Client: The target is a single-stranded DNA-binding protein from an unclassified Demequina, possibly just one domain of it: MGRIGPGEETESHMAYIATGRVATEPELASADDGVEICTFRLAATRLDRCGNPQTEWFMVRLHGDDAAVARDTIAKGADVVATGTLRPVPGESRMLIDGASVALSG

The starting binder is an antibody Fv: VH: EVQLVESGAEVKKPGSSVKVSCKASGGTDDYPLTTWVRQAPGQGLEWVGGFNYELGTANYAQKFQGRVTITADESTSTAYMELTSLTSEDTAVYYCARASGLRGLGLDPWGQGTLVTVSS VL: DIQLTQSPSSLSASVGDRVTITCQASQDISTYLNWYQQKPGKAPNLLIYDANIRPTGVPSRFRGSGSGTDFTFTISSLQPEDIATYYCQQMATTLWTFGQGTRLEIK

In silico complex, binder last:
Amino acid sequence: MGRIGPGEETESHMAYIATGRVATEPELASADDGVEICTFRLAATRLDRCGNPQTEWFMVRLHGDDAAVARDTIAKGADVVATGTLRPVPGESRMLIDGASVALSG
Amino acid sequence: EVQLVESGAEVKKPGSSVKVSCKASGGTDDYPLTTWVRQAPGQGLEWVGGFNYELGTANYAQKFQGRVTITADESTSTAYMELTSLTSEDTAVYYCARASGLRGLGLDPWGQGTLVTVSS
Amino acid sequence: DIQLTQSPSSLSASVGDRVTITCQASQDISTYLNWYQQKPGKAPNLLIYDANIRPTGVPSRFRGSGSGTDFTFTISSLQPEDIATYYCQQMATTLWTFGQGTRLEIK
């Protein structure tokens, strides 16, 4: 499994950063405490040392007001920067950036 | 939206095999897993196995190891479950379902179910 | 192999009651647990995923909580249309399992 973002991983308090393109229409849900959830797939592309493009796939999950705003402002195809906690998801090849904040970059 | 349509009901003799199909229509890009769940009359849900389109691999419940084969044909958006060496205990409705990590691998949508009856 | 044990196996309740169903896993499964409702003659419906997340369109009276080995599903105010069998399901490994189910009836 490849990595995107900072050069080294630290404890769970470090933010993981991925820059890429939103690959699915954002989907809304609600947690039990009433918190809004928004989830989408992210195609993150970076260049390696040789200048060759490398693409890594993530799932991105936003919570609360960030989730509601993202649904209204982020669409499939948007270029974004996602920042959050990187977590594996059992049975999935894609990593999850959880608790994310997301900003349009393009 | 994705819809799953399964093949029709089957009546089989003990010792034979059955192959159930599950055709998807609509957008399936974000549903990398197809799974099969069965339900015997009056009984609960039992996971049979599934196929992961991204990895190209299948996983089977241990109870079915050696008797079940789950495959997929991406060109026709159709998944298949074949169960061999049937006994009356295999009489059940067989459901296909899809899952995505975007929904915590929750099974949604489901096919309508295929009744397989094994009788002597 | 991860076993899921639901309690109770069946129950009867009145419209408006708060209903609680539990699911206990034989080992720690973090939050990797989903809940389904199945009405007679129909395929199951996903109600809750990742222990406590409710997809859009599922009524807010359905709630999930828990982590580790102990999970709870609650209907805050039972409605007549909630007559069904409810199942928990884990996907913490590549070998998925369902609980045995809880049949809910209205008194």
């Amino acid at each position: 499994m490849g990595r995107i973002g900072p050069g080294e991983e630290t404890e769970s308090h470090m933010a993981y950063i991925a820059t890429g393109r939103v690959a699915t229409e954002p989907e809304l849900a609600s947690a039990d405490d009433g918190v809004e959830i928004c989830t989408f797939r992210l195609a993150a592309t970076r260049l390696d040392r040789c200048g060759n493009p490398q693409t890594e796939w993530f799932m991105v999950r936003l919570h609360g007001d960030d989730a509601a705003v993202a649904r209204d402002t982020i669409a499939k195809g948007a270029d974004v920067v996602a920042t959050g906690t990187l977590r594996p998801v059992p049975g999935e090849s894609r990593m999850l950036i959880d608790g994310a904040s997301v900003a349009l970059s393009g | 939206e994705v819809q799953l349509v399964e093949s029709g009901a089957e009546v089989k003799k003990p010792g034979s095999s059955v192959k159930v199909s599950c055709k998807a229509s609509g957008g399936t890009d974000d549903y990398p897993l197809t799974t099969w769940v069965r339900q015997a009359p009056g009984q609960g849900l039992e996971w049979v196995g599934g196929f992961n389109y991204e990895l190209g691999t299948a996983n089977y419940a241990q109870k079915f190891q050696g008797r079940v084969t789950i495959t997929a044909d991406e060109s026709t958006s159709t998944a298949y479950m074949e169960l061999t060496s049937l006994t009356s205990e295999d009489t059940a409705v067989y459901y296909c379902a899809r899952a995505s990590g975007l929904r915590g691998l929750g099974l949604d949508p489901w096919g309508q179910g295929t009744l397989v009856t094994v009788s002597s | 192999d991860i076993q899921l044990t639901q309690s109770p196996s069946s129950l009867s309740a009145s419209v408006g009651d708060r209903v609680t169903i539990t699911c206990q896993a034989s080992q720690d499964i973090s939050t990797y647990l989903n809940w389904y409702q199945q009405k007679p003659g129909k395929a199951p419906n996903l109600l809750i995923y990742d222990a406590n997340i409710r997809p859009t369109g599922v009524p807010s009276r359905f709630r999930g909580s828990g982590s580790g080995t102990d999970f709870t599903f609650t209907i805050s105010s039972l409605q007549p249309e909630d007559i069904a069998t409810y199942y928990c399901q884990q996907m913490a490994t590549t070998l998925w399992t369902f609980g045995q189910g809880t049949r809910l009836e209205i008194k």

Where does it sit?

Consultant: On strands carrying Glu27 to Asp32, Thr39 to Arg41, Met59 and Arg61, and on the loop from Pro90 to Arg94. Target residues have no prefix, while H: and L: mark the binder's heavy and light chains, each numbered sequentially. Every structure and every effect on binding here is a computational prediction, not a measurement.

Client: The first step combines H:glutamate 54 to tyrosine, H:leucine 102 to glutamine, L:arginine 54 to glutamate and L:methionine 91 to phenylalanine. What happens?

Consultant: H:Glu54 bonds to Ser93 and Arg94, and H:Leu102 rests on Thr24, Thr39, Phe40 and Met59. L:Arg54 pairs backbones with Ser30, while L:Met91 grazes Pro90. Predicted binding is far weaker, so the start remains the current lead. No reliable pose emerges. Losing a salt bridge and a hydrophobic anchor could both hurt, but the effects cannot be separated.

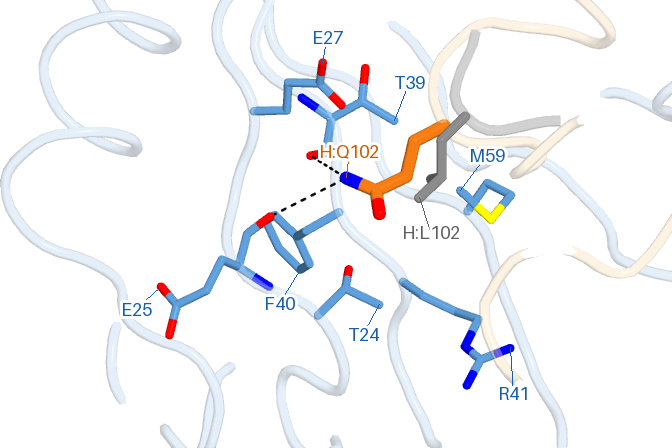
H:leucine 102 to glutamine near Thr39, Phe40 and Met59, with the old side chain gray, the new one orange and target residues blue. Here and below, any dashes link polar atoms that lie close in one sampled model; only those that persist from model to model count as bonds in the text.

Client: What about L:threonine 56 to leucine?

Consultant: This CDR-L2 threonine hydrogen-bonds to the backbone of Leu28. Computed binding goes up, and the variant becomes the current lead. L:Leu56 bonds to Leu28 through its own backbone and also packs against it, so the added hydrophobic contact probably helps.

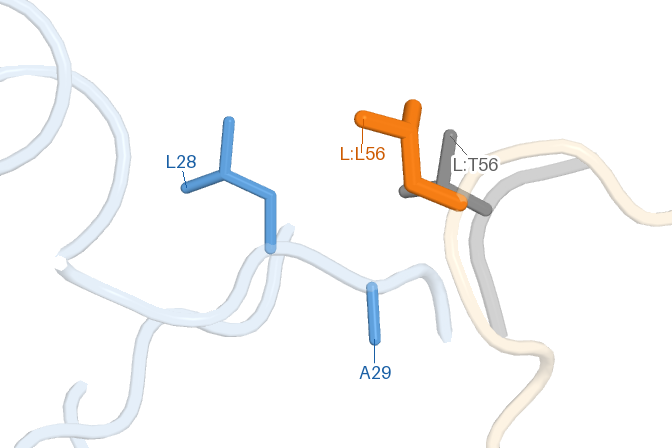
L:threonine 56 to leucine beside Leu28 and Ala29.

Client: And H:aspartate 30 to asparagine, H:arginine 103 to tyrosine, L:tyrosine 49 to glutamine and L:asparagine 52 to arginine together?

Consultant: H:Asp30 and H:Arg103 form salt bridges with Arg41 and Glu27, respectively. L:Tyr49, in the framework, lies against Ala29, and L:Asn52 bonds to Asp32. The predicted effect is strongly negative, and the set is dropped. Both bridges vanish, H:Tyr103 only brushes Pro88 and Val89, and L:Gln49 finds no lasting partner, though L:Arg52 has a backbone bond to Asp32. The lost charge pairs are plausible causes, but neither is isolated.

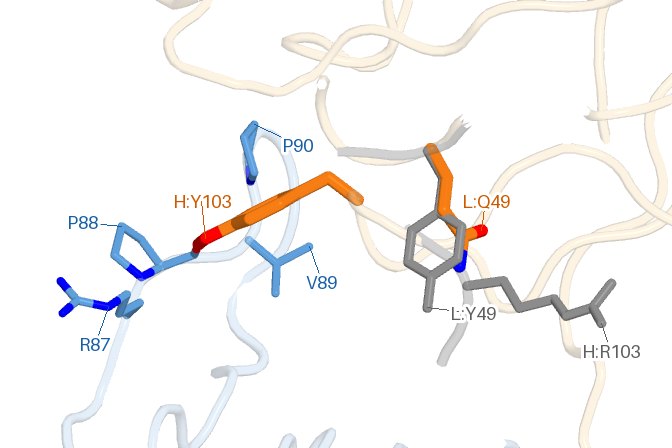
H:arginine 103 to tyrosine and L:tyrosine 49 to glutamine, with Arg87 to Pro90 drawn and the old binder overlaid on the new pose.

Client: How does L:proline 55 to aspartate fare?

Consultant: The proline, in CDR-L2, only skims Leu28 and Ala29. Computed binding falls sharply, so proline stays. L:Asp55 hardly meets Ala29, and although contacts appear elsewhere, L:Leu56 loses its backbone bond to Leu28. Proline's rigid ring may hold this stretch in shape for pairing with the target strand.

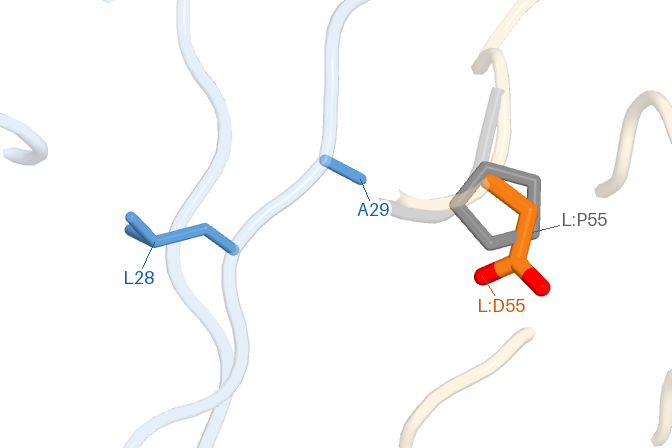
L:proline 55 to aspartate next to Leu28 and Ala29.

Client: Suppose we change H:glutamate 54 to aspartate.

Consultant: This CDR-H2 glutamate hydrogen-bonds to Ser93 and pairs with Arg94, while lying near the like-charged Glu92. Predicted binding is about the same, and the current lead stands. H:Asp54 reproduces all of that, suggesting that either acid can reach these partners.

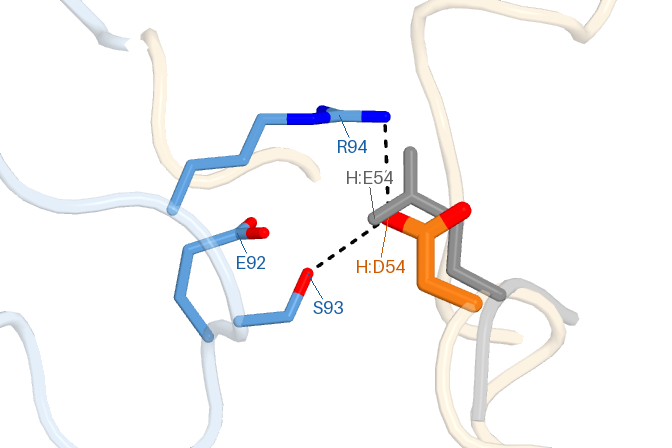
H:glutamate 54 to aspartate with Glu92, Ser93 and Arg94.

Client: What does H:leucine 102 to valine do?

Consultant: The leucine reaches from CDR-H3 across Thr24, Thr39, Phe40 and Met59. The predicted effect is neutral, and leucine is kept. H:Val102 sits on Glu27 and Thr39, while L:Ile53 gains contact with Arg61. A smaller hydrophobic residue seems adequate, perhaps because the interface adjusts around it.

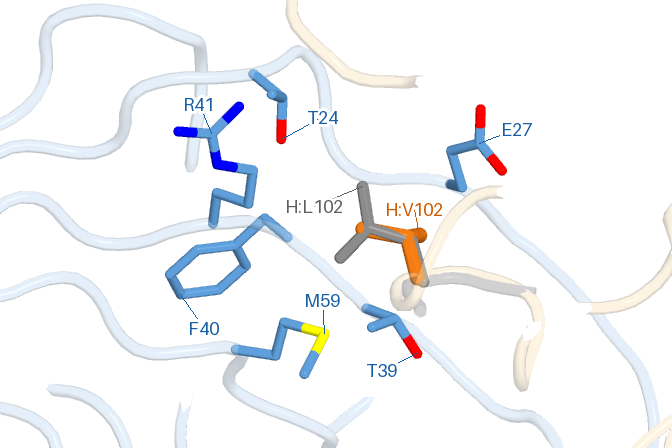
H:leucine 102 to valine among Thr24, Glu27, Thr39, Phe40, Arg41 and Met59.

Client: And L:asparagine 52 to serine?

Consultant: The asparagine, in CDR-L2, touches and hydrogen-bonds to Asp32. Computed binding hardly moves, so the substitution is not adopted. L:Ser52 bonds to Asp32 backbone to backbone, which suggests the asparagine side chain is dispensable.

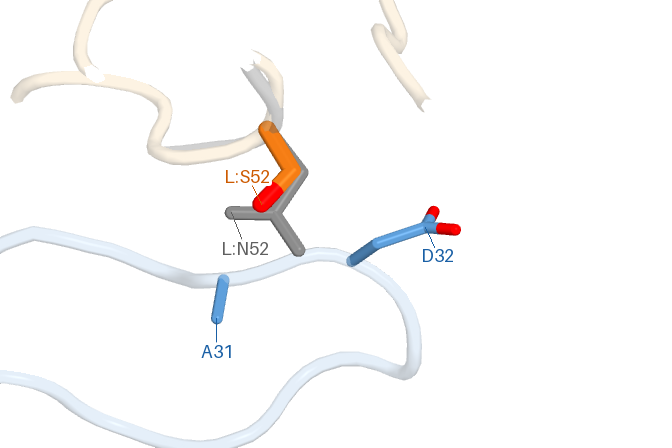
L:asparagine 52 to serine beside Ala31 and Asp32.

Client: This step joins H:aspartate 29 to alanine, H:arginine 103 to glutamine, L:proline 55 to asparagine and L:methionine 91 to tyrosine. What is the result?

Consultant: H:Asp29 has a backbone hydrogen bond to Arg41, and H:Arg103 pairs with Glu27. L:Pro55 and L:Met91 touch the target only lightly. Predicted binding is weaker, and none is carried forward. L:Tyr91 packs against Pro90, but H:Ala29 just grazes Arg41, and H:Gln103 and L:Asn55 hold no stable contact. L:Leu56 again loses its bond to Leu28, echoing the earlier proline substitution, though the missing salt bridge could matter too.

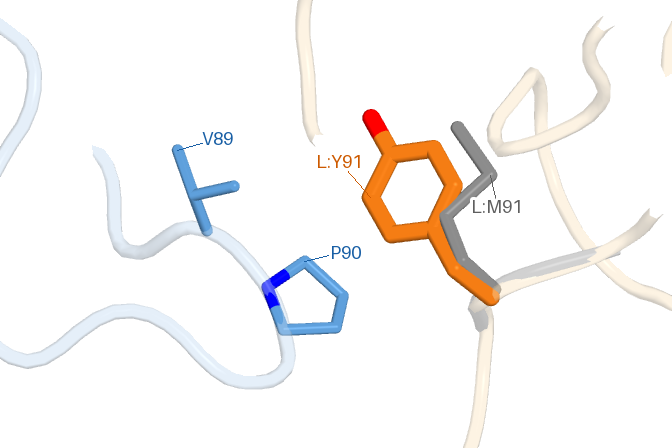
L:methionine 91 to tyrosine near Val89 and Pro90.

Client: What comes of L:leucine 56 to glutamate?

Consultant: The leucine lies against Leu28 and shares a backbone bond with it. Computed binding goes down, so leucine remains. L:Glu56 keeps both contacts and adds a salt bridge to Arg71, so contacts alone do not explain the result. Stripping water from a charged group beside Leu28 may cost more than the bridge returns.

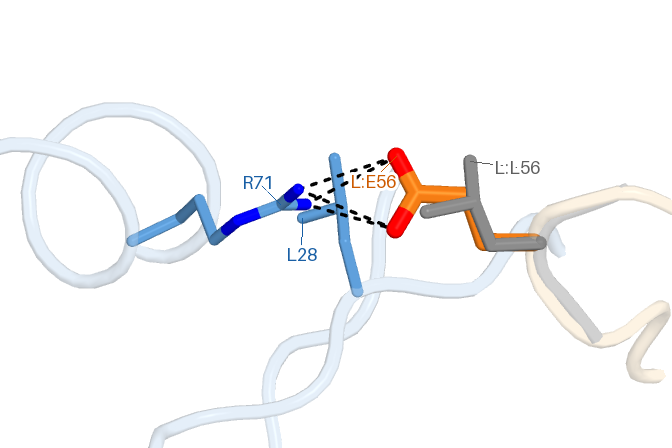
L:leucine 56 to glutamate with Leu28 and Arg71.

Client: How about H:glycine 104 to leucine?

Consultant: This CDR-H3 glycine makes only glancing contact with Arg61. The predicted effect is positive, making this the current lead. H:Leu104 packs against Val89 and Leu96, and H:Asp30 gains a salt bridge to Arg94, while some packing on Thr24 and Ala29 goes. The likely benefit is covering a hydrophobic patch that glycine cannot reach.

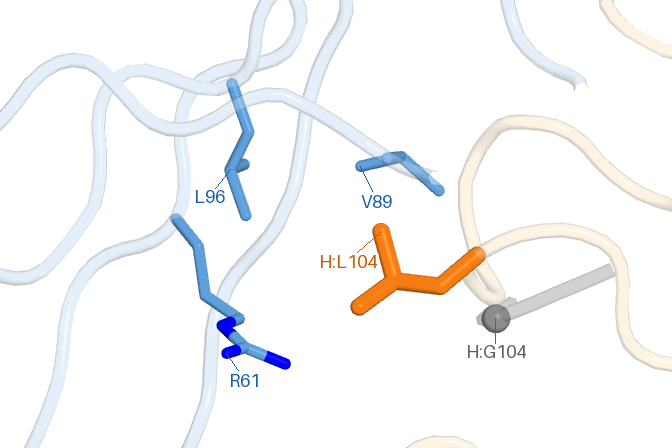
H:glycine 104 to leucine among Arg61, Val89 and Leu96.

Client: And L:isoleucine 53 to phenylalanine?

Consultant: The isoleucine, in CDR-L2, rests on Ile37 and Arg61. Predicted binding is much weaker, and isoleucine stays. L:Phe53 keeps those neighbours and adds Ala31, but the heavy chain, despite some new contacts, loses bonds from H:Asp29 to Arg41, H:Asp30 to Arg94 and H:Asn52 to Gly91. The larger ring may nudge the whole antibody out of position.

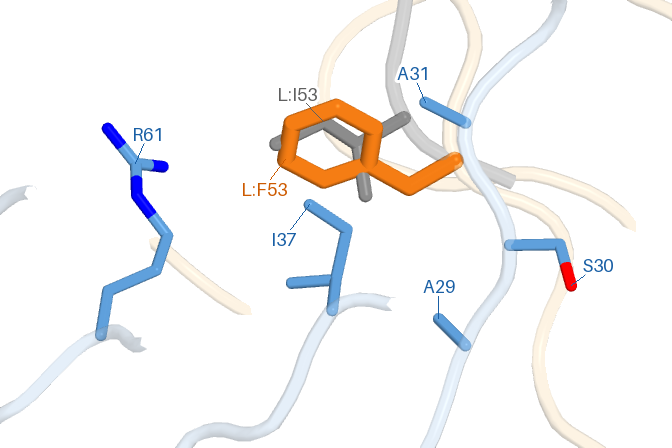
L:isoleucine 53 to phenylalanine near Ala31, Ile37 and Arg61.

Client: What if we combine H:proline 32 to threonine, H:leucine 55 to serine, L:asparagine 52 to tyrosine and L:leucine 56 to threonine?

Consultant: H:Pro32, in CDR-H1, skims Glu92 and Arg94, and H:Leu55 skims Ser93. L:Asn52 and L:Leu56 pair backbones with Asp32 and Leu28, respectively. Computed binding goes up, and all four enter the current lead. H:Thr32 hydrogen-bonds to Arg41, Glu92 and Arg94, while H:Ser55 has no regular partner. L:Tyr52 lies on Ala31, and L:Thr56 regains its original bond to Leu28. The network around H:Thr32 is an appealing explanation, since a hydroxyl can both donate and accept hydrogen bonds, but the gain belongs to the group.

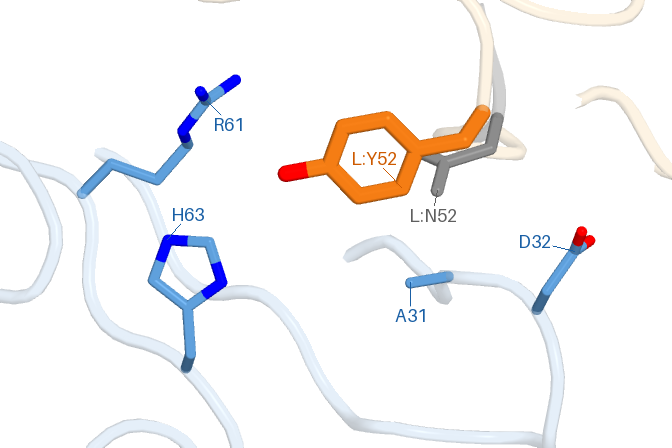
L:asparagine 52 to tyrosine with Ala31, Asp32, Arg61 and His63.

Client: What happens with H:threonine 32 to tyrosine?

Consultant: The threonine links Arg41, Glu92 and Arg94. The predicted effect is negative, so it is retained. H:Tyr32 bonds to and packs against Glu92 but loses the arginines, and H:Asp30 and H:Leu102 stop packing on Arg41. The ring probably carries its hydroxyl too far out for this polar cluster.

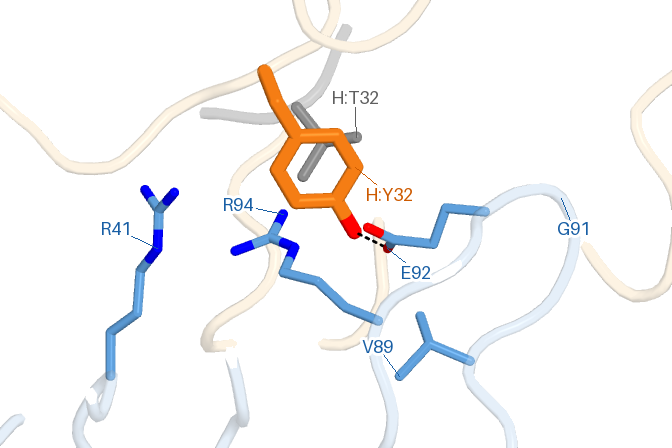
H:threonine 32 to tyrosine near Arg41, Glu92 and Arg94.

Client: And H:threonine 32 to serine with H:glycine 101 to leucine, H:leucine 102 to phenylalanine and L:threonine 31 to valine?

Consultant: H:Thr32 holds that same network, and H:Leu102 now covers Glu27, Thr39, Phe40, Arg41 and Met59. H:Gly101 brushes Arg41, Met59 and Glu92, and L:Thr31 brushes Arg87. Predicted binding is weaker, leaving the current lead in place. H:Ser32 bonds only to Glu92, and L:Val31 still scarcely meets Arg87. H:Leu101 packs on Met59, Glu92 and Arg94, and H:Phe102 adds Thr24 but loses Arg41. H:Leu104 shifts from Val89 to Leu96. Crowding in CDR-H3 or the thinner hydrogen bonding could be responsible.

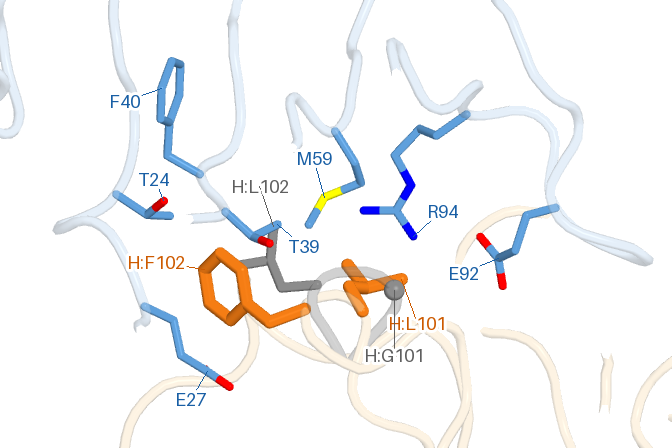
H:leucine 102 to phenylalanine and H:glycine 101 to leucine near Thr39, Phe40, Met59, Glu92 and Arg94.

Client: What about L:tyrosine 52 to serine?

Consultant: The tyrosine lies against Ala31. Computed binding is essentially unchanged, and tyrosine stays. L:Ser52 merely grazes Ser30, Ala31 and Asp32, so the ring seems to contribute little and probably does not account for its group's gain.

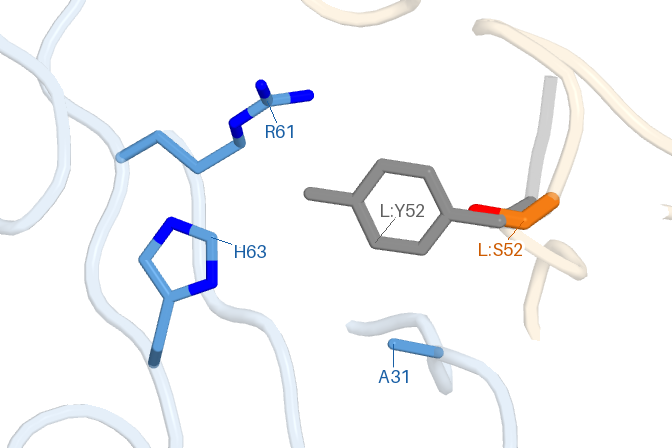
L:tyrosine 52 to serine with Ala31, Arg61 and His63.

Client: Which design is best overall?

Consultant: The current lead, with a confidently modelled interface and far stronger predicted binding than the start. It carries H:Thr32, H:Ser55, H:Leu104 and L:Tyr52, with L:Thr56 restored: VH: EVQLVESGAEVKKPGSSVKVSCKASGGTDDYTLTTWVRQAPGQGLEWVGGFNYESGTANYAQKFQGRVTITADESTSTAYMELTSLTSEDTAVYYCARASGLRLLGLDPWGQGTLVTVSS VL: DIQLTQSPSSLSASVGDRVTITCQASQDISTYLNWYQQKPGKAPNLLIYDAYIRPTGVPSRFRGSGSGTDFTFTISSLQPEDIATYYCQQMATTLWTFGQGTRLEIK

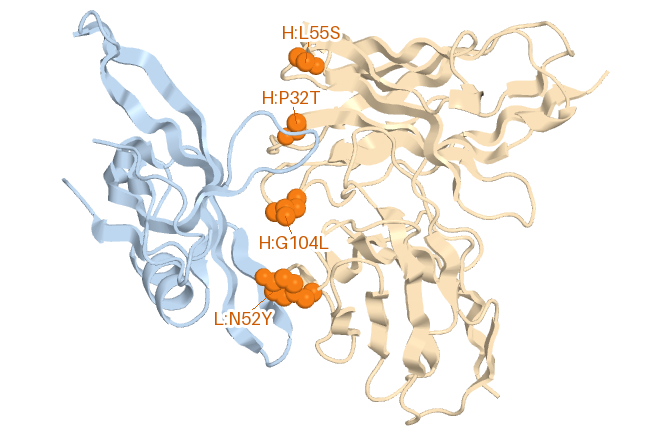
The final complex, with the target pale blue, the binder pale orange and side chains that differ from the start as orange spheres.

Client: So what does this target want from a binder?

Consultant: The predictions favor a hydrophobic CDR-H3 surrounded by matched polar partners. H:Leu102 covers the strands around Thr39, where valine also serves, and H:Leu104 covers Val89. Threonine at H:32 links Arg41, Glu92 and Arg94, and either acid at H:54 suits Arg94. H:Asp30 pairs with Arg41, H:Arg103 with Glu27, and L:Asp50 with Arg61 and Arg87, though none of these is tested alone.

Along the strand from Leu28 to Ser30, they favor backbone hydrogen bonding from CDR-L2, with proline at L:55 and leucine or threonine at L:56. Leucine wins the direct comparison there, although the best design has threonine. Position L:52 is tolerant. The substitutions to avoid are phenylalanine at L:53, tyrosine at H:32, and acids at L:55 or L:56, each of which lowers predicted binding even as new contacts appear.